Researcher: The target is a DUF2188 domain-containing protein from a Patescibacteria bacterium: MKKRRINLKNTPKVKEYNRALRIGSKIQHVVQHNGAWAVKRSGASKATGVYNKQDRAINKAIKIAKNYGTSVIVHGRDGKIRDIKRP

The starting binder is an antibody Fv: VH: EVQLQQSGADLVKPGASVKLSCTASGFTFTYRFMHWVKQRPEQGLEWIGRILPKYNFTKYDPKFQGKATITTDTSSNTAYLQLSSLTSEDTAVYYCASSDLINLYAMDYWGQGTSVTVSS VL: DIQMTQSPASLSASVGETVTITCRASGNIDGWLAWYQQKQGKSPQLLVYSASNLADGVPSRFSGSGSGTQYSLKINSLQPEDFGSYYCQHGDSSSFTFGGGTKLEIK

Structure prediction before any mutation:
């Protein structure tokens, strides 16, 4: 079966929309999870991993974010953002 | 087209406060930092602070803590910089700028600047 | 805290020349450095991010390089529109610093 492609104009609005989608889908979060620390993409239902210490979760999230060229959002136990880290 | 449009010039008296605005068009604030930068000729560019509007997450340079307050109104795609207790040292051009969450610290969009003059 | 030392503070050059501006960090910044151009009376514009990546729409005569504490912006074959001020900038979670700037003037 041949693929069909529709060429979209590469306008400033389309470029910003695609950037927002890439950022939103691949940003890594470190969140508290049942007394431990989970690593998740934005909006994901499943954790990539769960760790007993926050530092380990942060290190894993940084490795994943480096692979995708994105960032890590670190949440506190209260759910509020405490830090944003780069790979 | 992507633009950051800043409010007009202000002439203010010492001791007063001023609130500057920066409105984005052509993109949303959701996954972008909004930064504020001060420019005086003898000191070049100085970073004041930033906000991530989606999470109301702010960070300031220590020099501007207590001086500057950064807020947003996401319904109008507008960021604000409030400067309090103005002195002649606050006379400058103030820029807003934006960066995405991939390269947190490289500002790819800039406003046109707002001149603030504090005169006694 | 990271300090950025930019040199030279001013530079005179002719159209067609190649110039290099340098920026030294007080500690390792792992390539987290940007370059900006500011023309007189205008806002800054991003030229280079992550030390060596050209921003969209920036001519290929601009290039950034460096690692560790030492970084450079090179402008090949200067054009009339290239004259103005240039700033390096580093940022991380603990500090955010611009270099002192370089004024590039027509000779």

What site are we looking at?

Modeller: A helical stretch of the target, rich in charged residues, together with nearby strands and loops. The starting Fv has no reliable placement there. All structures and binding effects here are computed, not measured. HC and LC mark the binder's heavy and light chains, and numbering is sequential along each chain.

Researcher: How does HC Arg32 to Tyr, in CDR-H1, look for binding?

Modeller: Poor; predicted binding deteriorates. The swap trades a positive charge for an aromatic ring, but neither version docks convincingly, so contacts cannot explain the drop. Arg stays.

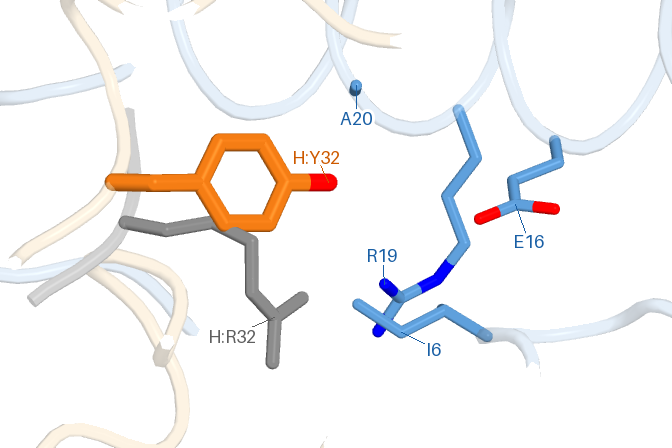
HC Arg32 to Tyr near target Glu16, Arg19 and Ala20, with the old side chain gray, the new one orange and target residues blue. Here and below, any dashes link polar atoms that lie close in one sampled model; the text counts only contacts that most of the models share.

Researcher: Which way does its neighbour, HC Phe33 to Met, shift affinity?

Modeller: Upward; affinity likely rises. The Fv now settles into a credible pose, with Met just grazing target Ile84. So light a contact explains little, though a flexible chain may fit more easily than a rigid ring. This becomes the working design.

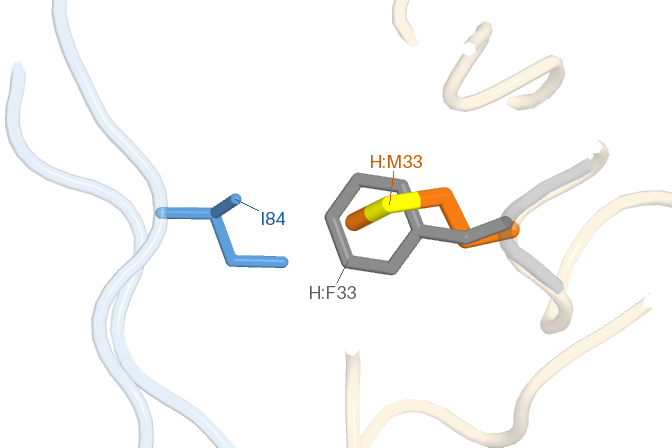
HC Phe33 to Met beside target Ile84.

Researcher: Does LC Ser50 to Asp, in CDR-L2, tighten or loosen the modelled complex?

Modeller: It tightens it. Ser has no lasting contact, whereas Asp forms a salt bridge with target Arg86. That charge pairing apparently outweighs a lost hydrogen bond from the LC Gly91 backbone to the same arginine. Asp joins the working design.

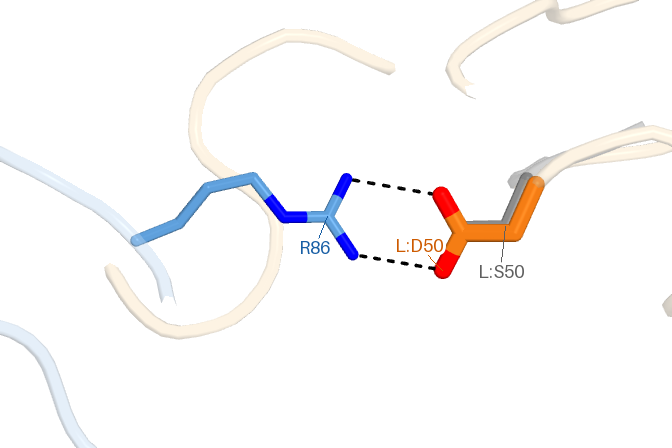
LC Ser50 to Asp beside target Arg86.

Researcher: In short, what is the expected effect of HC Ile102 to Thr, in CDR-H3?

Modeller: It is expected to diminish binding. Thr keeps Ile's packing against target Ile23 and Gly69 and adds a hydrogen bond to target Arg19, while HC Phe57 and Leu101 gain contacts. None of that explains a loss; perhaps the smaller, polar side chain buries less favorably. Ile stays.

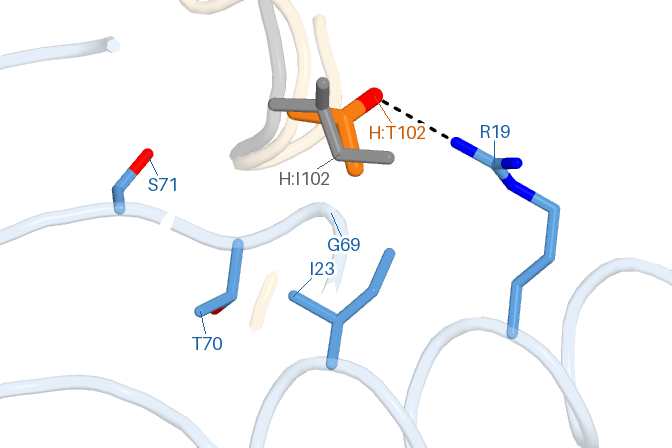
HC Ile102 to Thr among target Arg19, Ile23 and Gly69.

Researcher: What consequence does HC Asp100 to Gln, in the same loop, have?

Modeller: Predicted binding becomes much weaker. Asp lies against target Arg19 and forms a salt bridge with it. Neutral Gln cannot supply that charge, which probably explains why the pose becomes uncertain. We keep Asp.

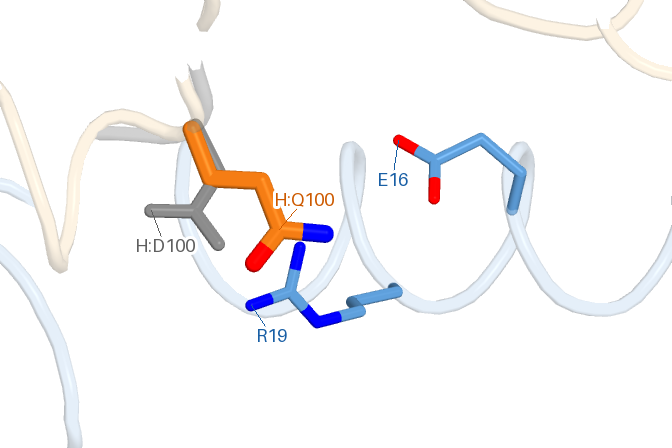
HC Asp100 to Gln, laid onto the earlier pose, near target Glu16 and Arg19.

Researcher: Is HC Tyr105 to Met, also in CDR-H3, an upgrade over the working design?

Modeller: No, it's a large predicted downgrade. Tyr rests against target Arg86, and with Met no dependable pose remains. The ring may support the arginine or help shape its own loop, so it stays.

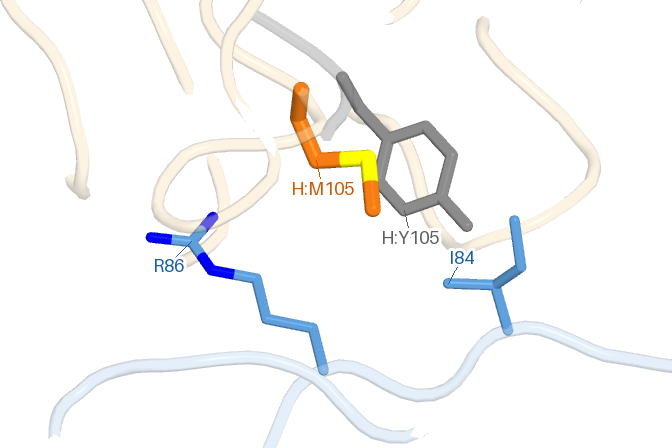
HC Tyr105 to Met near target Ile84 and Arg86.

Researcher: How does HC Ile102 to Leu look?

Modeller: Very poor; computed binding deteriorates sharply. Leu keeps target Gly69 but loses target Ile23, which HC Leu101 picks up. Ile and Leu are equally large and similarly hydrophobic, so the position of the branch seems to matter. Ile remains.

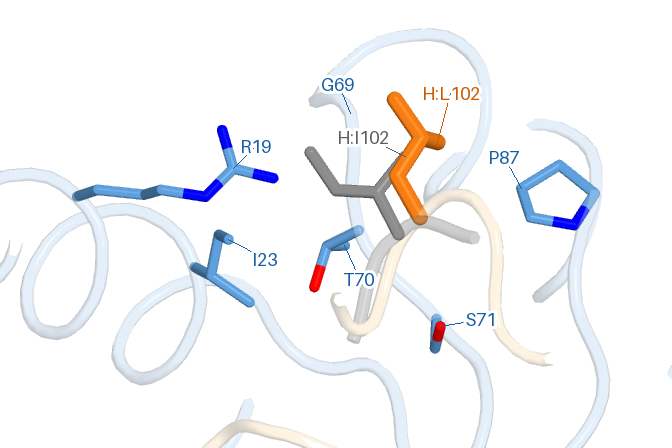
HC Ile102 to Leu near target Ile23 and Gly69.

Researcher: Predict the direction of affinity for LC Trp32 to Gln, in CDR-L1.

Modeller: Downward; it likely drops a long way. Trp packs against target Arg86, while the Gln variant has no clear placement. A broad, electron-rich ring suits an arginine, and a small amide is presumably a poor substitute. Trp stays.

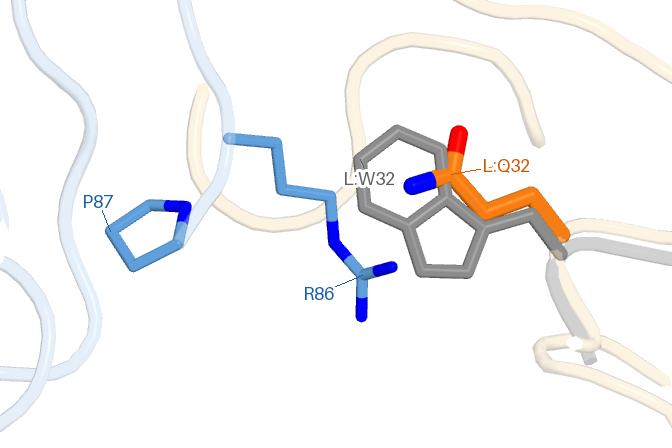
LC Trp32 to Gln near target Arg86 and Pro87.

Researcher: In the model, does HC Phe57 to Met, in CDR-H2, tighten or loosen the complex?

Modeller: It loosens it greatly. Phe lies along target Ile81, Arg82 and Asp83, and with Met the docking becomes unreliable. Hydrophobic character alone is evidently not enough here. The swap is dropped.

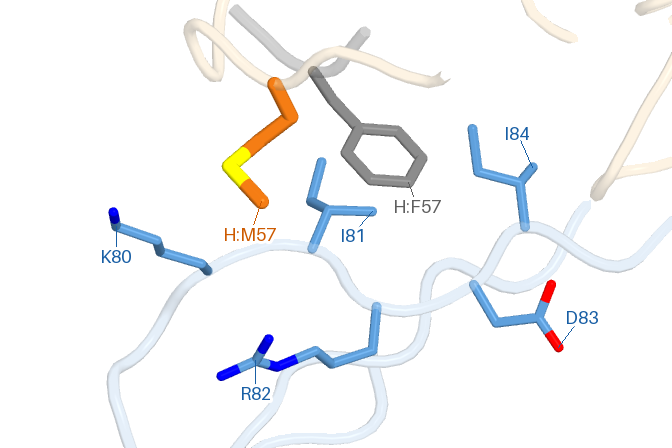
HC Phe57 to Met beside target Ile81, Arg82 and Asp83.

Researcher: What should I expect from HC Asn103 to Tyr, in CDR-H3?

Modeller: Expect greatly diminished binding. Asn only brushes target Arg86, yet Tyr leaves no trustworthy pose. The ring may crowd the interface or disturb the loop; the old contact alone doesn't explain it. Asn stays.

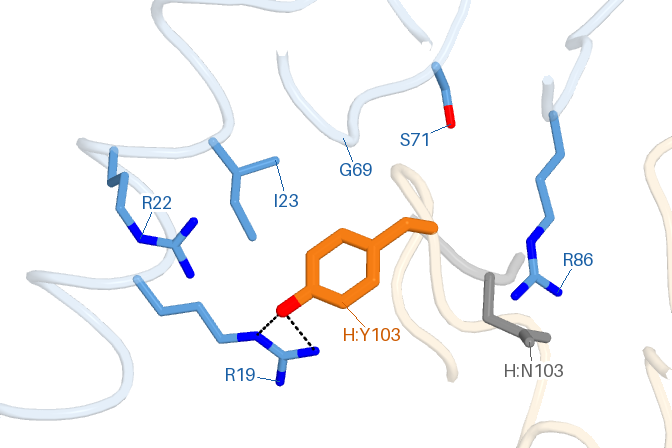
HC Asn103 to Tyr near target Arg19, Ser71 and Arg86.

Researcher: And the consequence of HC Leu104 to Pro, next door?

Modeller: Modelled binding becomes weaker. Leu covers target Ile84, Lys85 and Arg86, whereas Pro only skims target Ser71, and HC Tyr105 also leaves Arg86. New packing by HC Leu52, Phe57 and Asp100 doesn't compensate. Pro probably lacks the reach and constrains the backbone, so Leu stays.

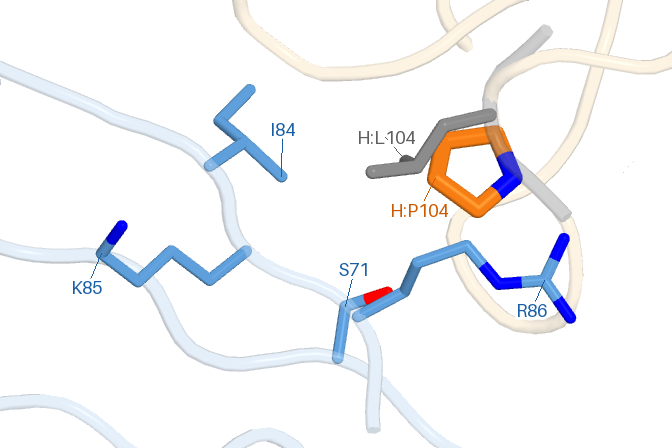
HC Leu104 to Pro near target Ser71, Ile84, Lys85 and Arg86.

Researcher: Is HC Tyr55 to Asn, in CDR-H2, an upgrade?

Modeller: No, the prediction is a steep downgrade. Tyr hydrogen-bonds to target His29 and nestles against it and target Ile73 and Ile81. Asn is probably too short and polar to cover that patch, and the pose is no longer credible. Tyr stays.

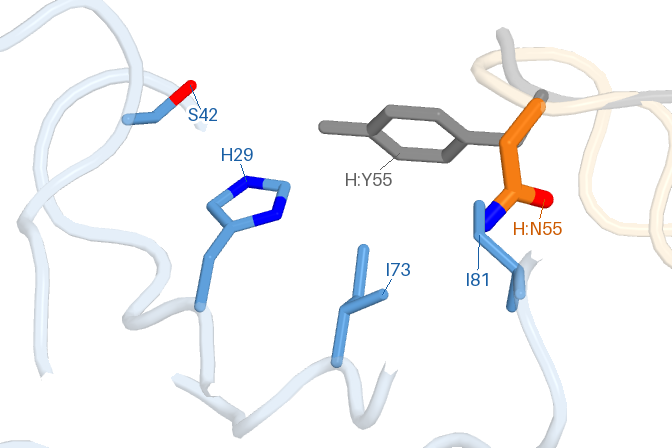
HC Tyr55 to Asn, laid onto the earlier pose, near target His29, Ile73 and Ile81.

Researcher: How does HC Phe27 to Glu, in CDR-H1, look?

Modeller: Very poor; predicted binding falls heavily. Phe packs against target Glu16, and the variant finds no settled position. Putting one acid beside another likely adds repulsion to the loss of packing. We keep Phe.

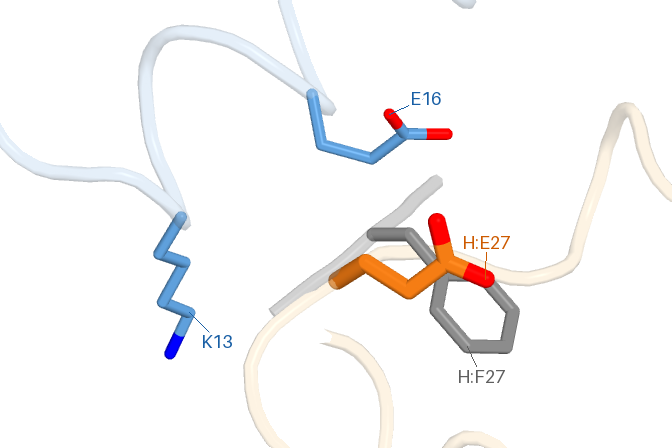
HC Phe27 to Glu near target Lys13 and Glu16.

Researcher: Which way does HC Ile102 to His move affinity?

Modeller: Downward; it likely drops. His keeps target Gly69 but loses target Ile23, and HC Tyr31 leaves target Ala20, although HC Met33, Phe57 and Leu101 gain packing. The contacts don't show why His costs less than Leu. Ile stays, its shape and hydrophobicity together apparently fitting best.

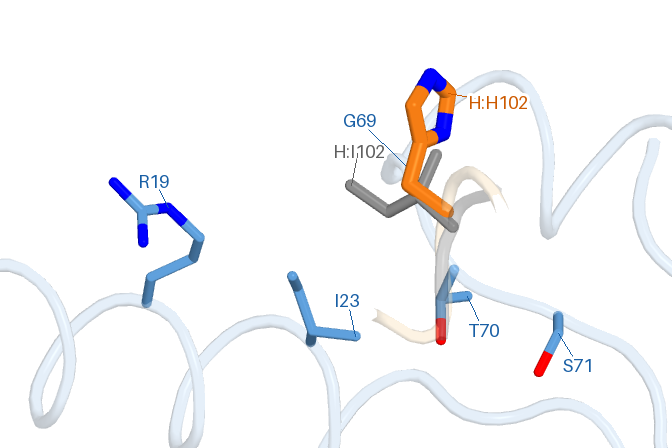
HC Ile102 to His near target Ile23 and Gly69.

Researcher: Does HC Phe57 to Asn tighten or loosen the computed complex?

Modeller: It tightens it. Asn keeps target Ile81 but gives up target Arg82 and Asp83. HC Tyr31 and Leu101 gain target Ile23, and HC Leu52 gains target Ile84. Meanwhile HC Ile102, Leu104 and Tyr105 release target Gly69, Lys85 and Arg86, respectively. A short polar residue may let the Fv settle onto the isoleucines in a way the longer Met does not. Asn enters the working design.

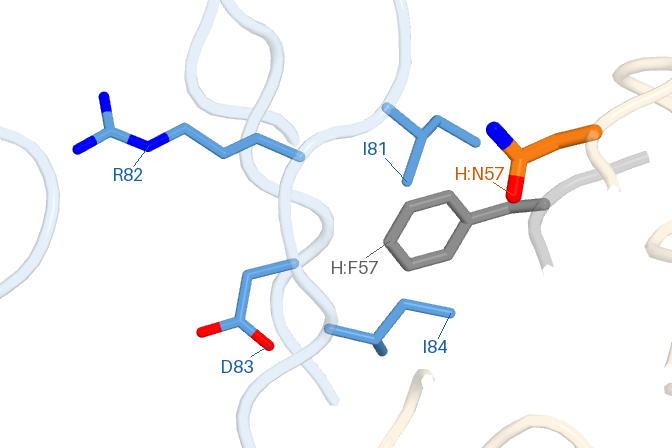
HC Phe57 to Asn beside target Ile81, Arg82, Asp83 and Ile84.

Researcher: With that in place, what is the expected effect of HC Tyr55 to Asn?

Modeller: It is again expected to diminish binding severely, leaving no reliable pose. In this working design, Tyr packs against target His29, Ile73 and Ile81 without the hydrogen bond, suggesting that the ring's coverage is what matters. Tyr remains.

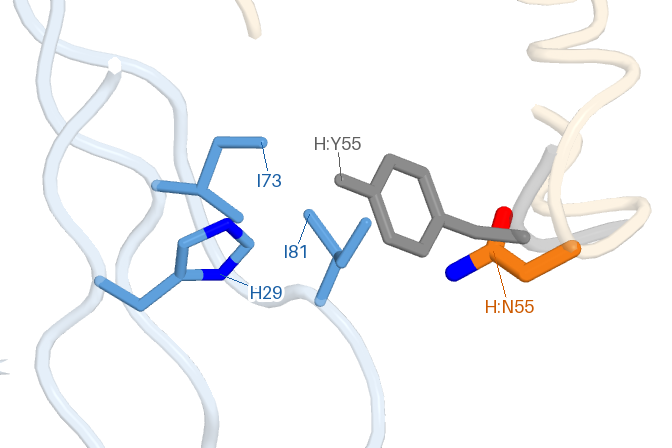
HC Tyr55 to Asn, laid onto the earlier pose, beside target His29, Ile73 and Ile81.

Researcher: What consequence does HC Leu104 to Arg have?

Modeller: Predicted binding becomes far weaker. Leu packs against target Ile84 and Arg86. Arg loses that packing and, despite a backbone hydrogen bond to Arg86, presses against the like charge of target Arg19. The pose shifts: HC Asp100 stops packing on Arg19, and HC Tyr31 and Leu101 trade target Ile23 for Ile27 and Ile84, respectively. Repulsion and lost hydrophobic contact probably both contribute, so Leu stays.

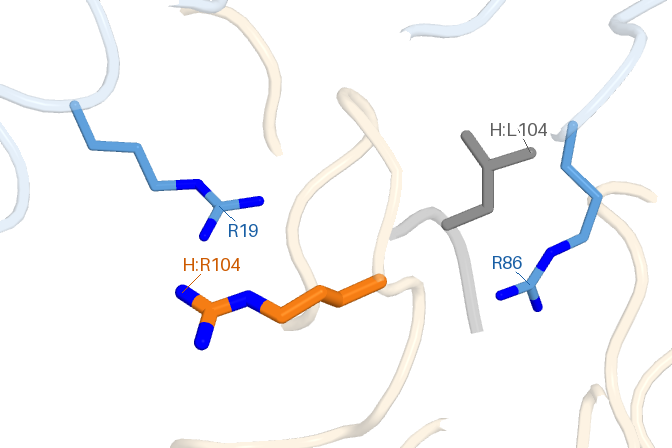
HC Leu104 to Arg near target Arg19 and Arg86, with the old binder laid onto the new pose.

Researcher: Which design is best overall?

Modeller: The one carrying HC Phe33 to Met, LC Ser50 to Asp and HC Phe57 to Asn. It is predicted to bind far better than the start, with moderate confidence in its interface.

Its sequence is: VH: EVQLQQSGADLVKPGASVKLSCTASGFTFTYRMMHWVKQRPEQGLEWIGRILPKYNNTKYDPKFQGKATITTDTSSNTAYLQLSSLTSEDTAVYYCASSDLINLYAMDYWGQGTSVTVSS VL: DIQMTQSPASLSASVGETVTITCRASGNIDGWLAWYQQKQGKSPQLLVYDASNLADGVPSRFSGSGSGTQYSLKINSLQPEDFGSYYCQHGDSSSFTFGGGTKLEIK

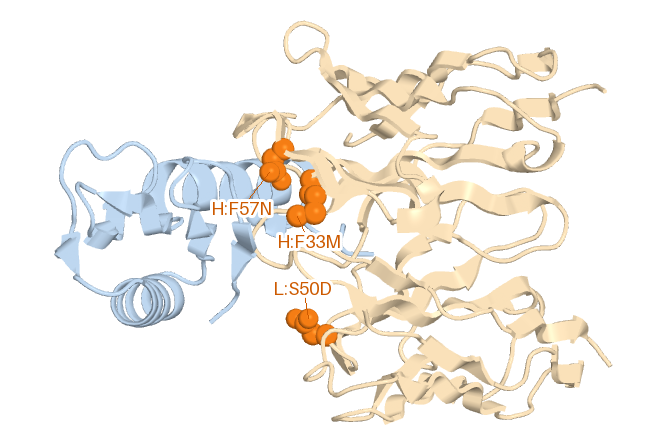
The final complex, with the target pale blue, the binder pale orange and side chains that differ from the start as orange spheres.

Researcher: So what does this target want from a binder?

Modeller: The predictions favor complementary charge and well-fitted packing. Target Arg19 pairs with the acidic HC Asp100 and Asp108, and target Arg86 with LC Asp50, supported by the ring of LC Trp32. Target Glu16 takes a salt bridge from HC Arg32 and packing from HC Phe27.

The target's isoleucines favor nonpolar surfaces: HC Tyr55 over Ile73 and Ile81, HC Leu104 on Ile84, and HC Ile102 with Tyr31 and Leu101 on Ile23. Flexible Met is preferred to Phe at HC 33, and short, polar Asn at HC 57.

The predictions argue against neutralizing HC Asp100, putting like charges at HC 27 or 104, enlarging HC Asn103, or giving up the rings of HC Tyr55, HC Tyr105 and LC Trp32. Even a swap as mild as Ile to Leu at HC 102 can be costly, and extra contacts alone do not make a better design.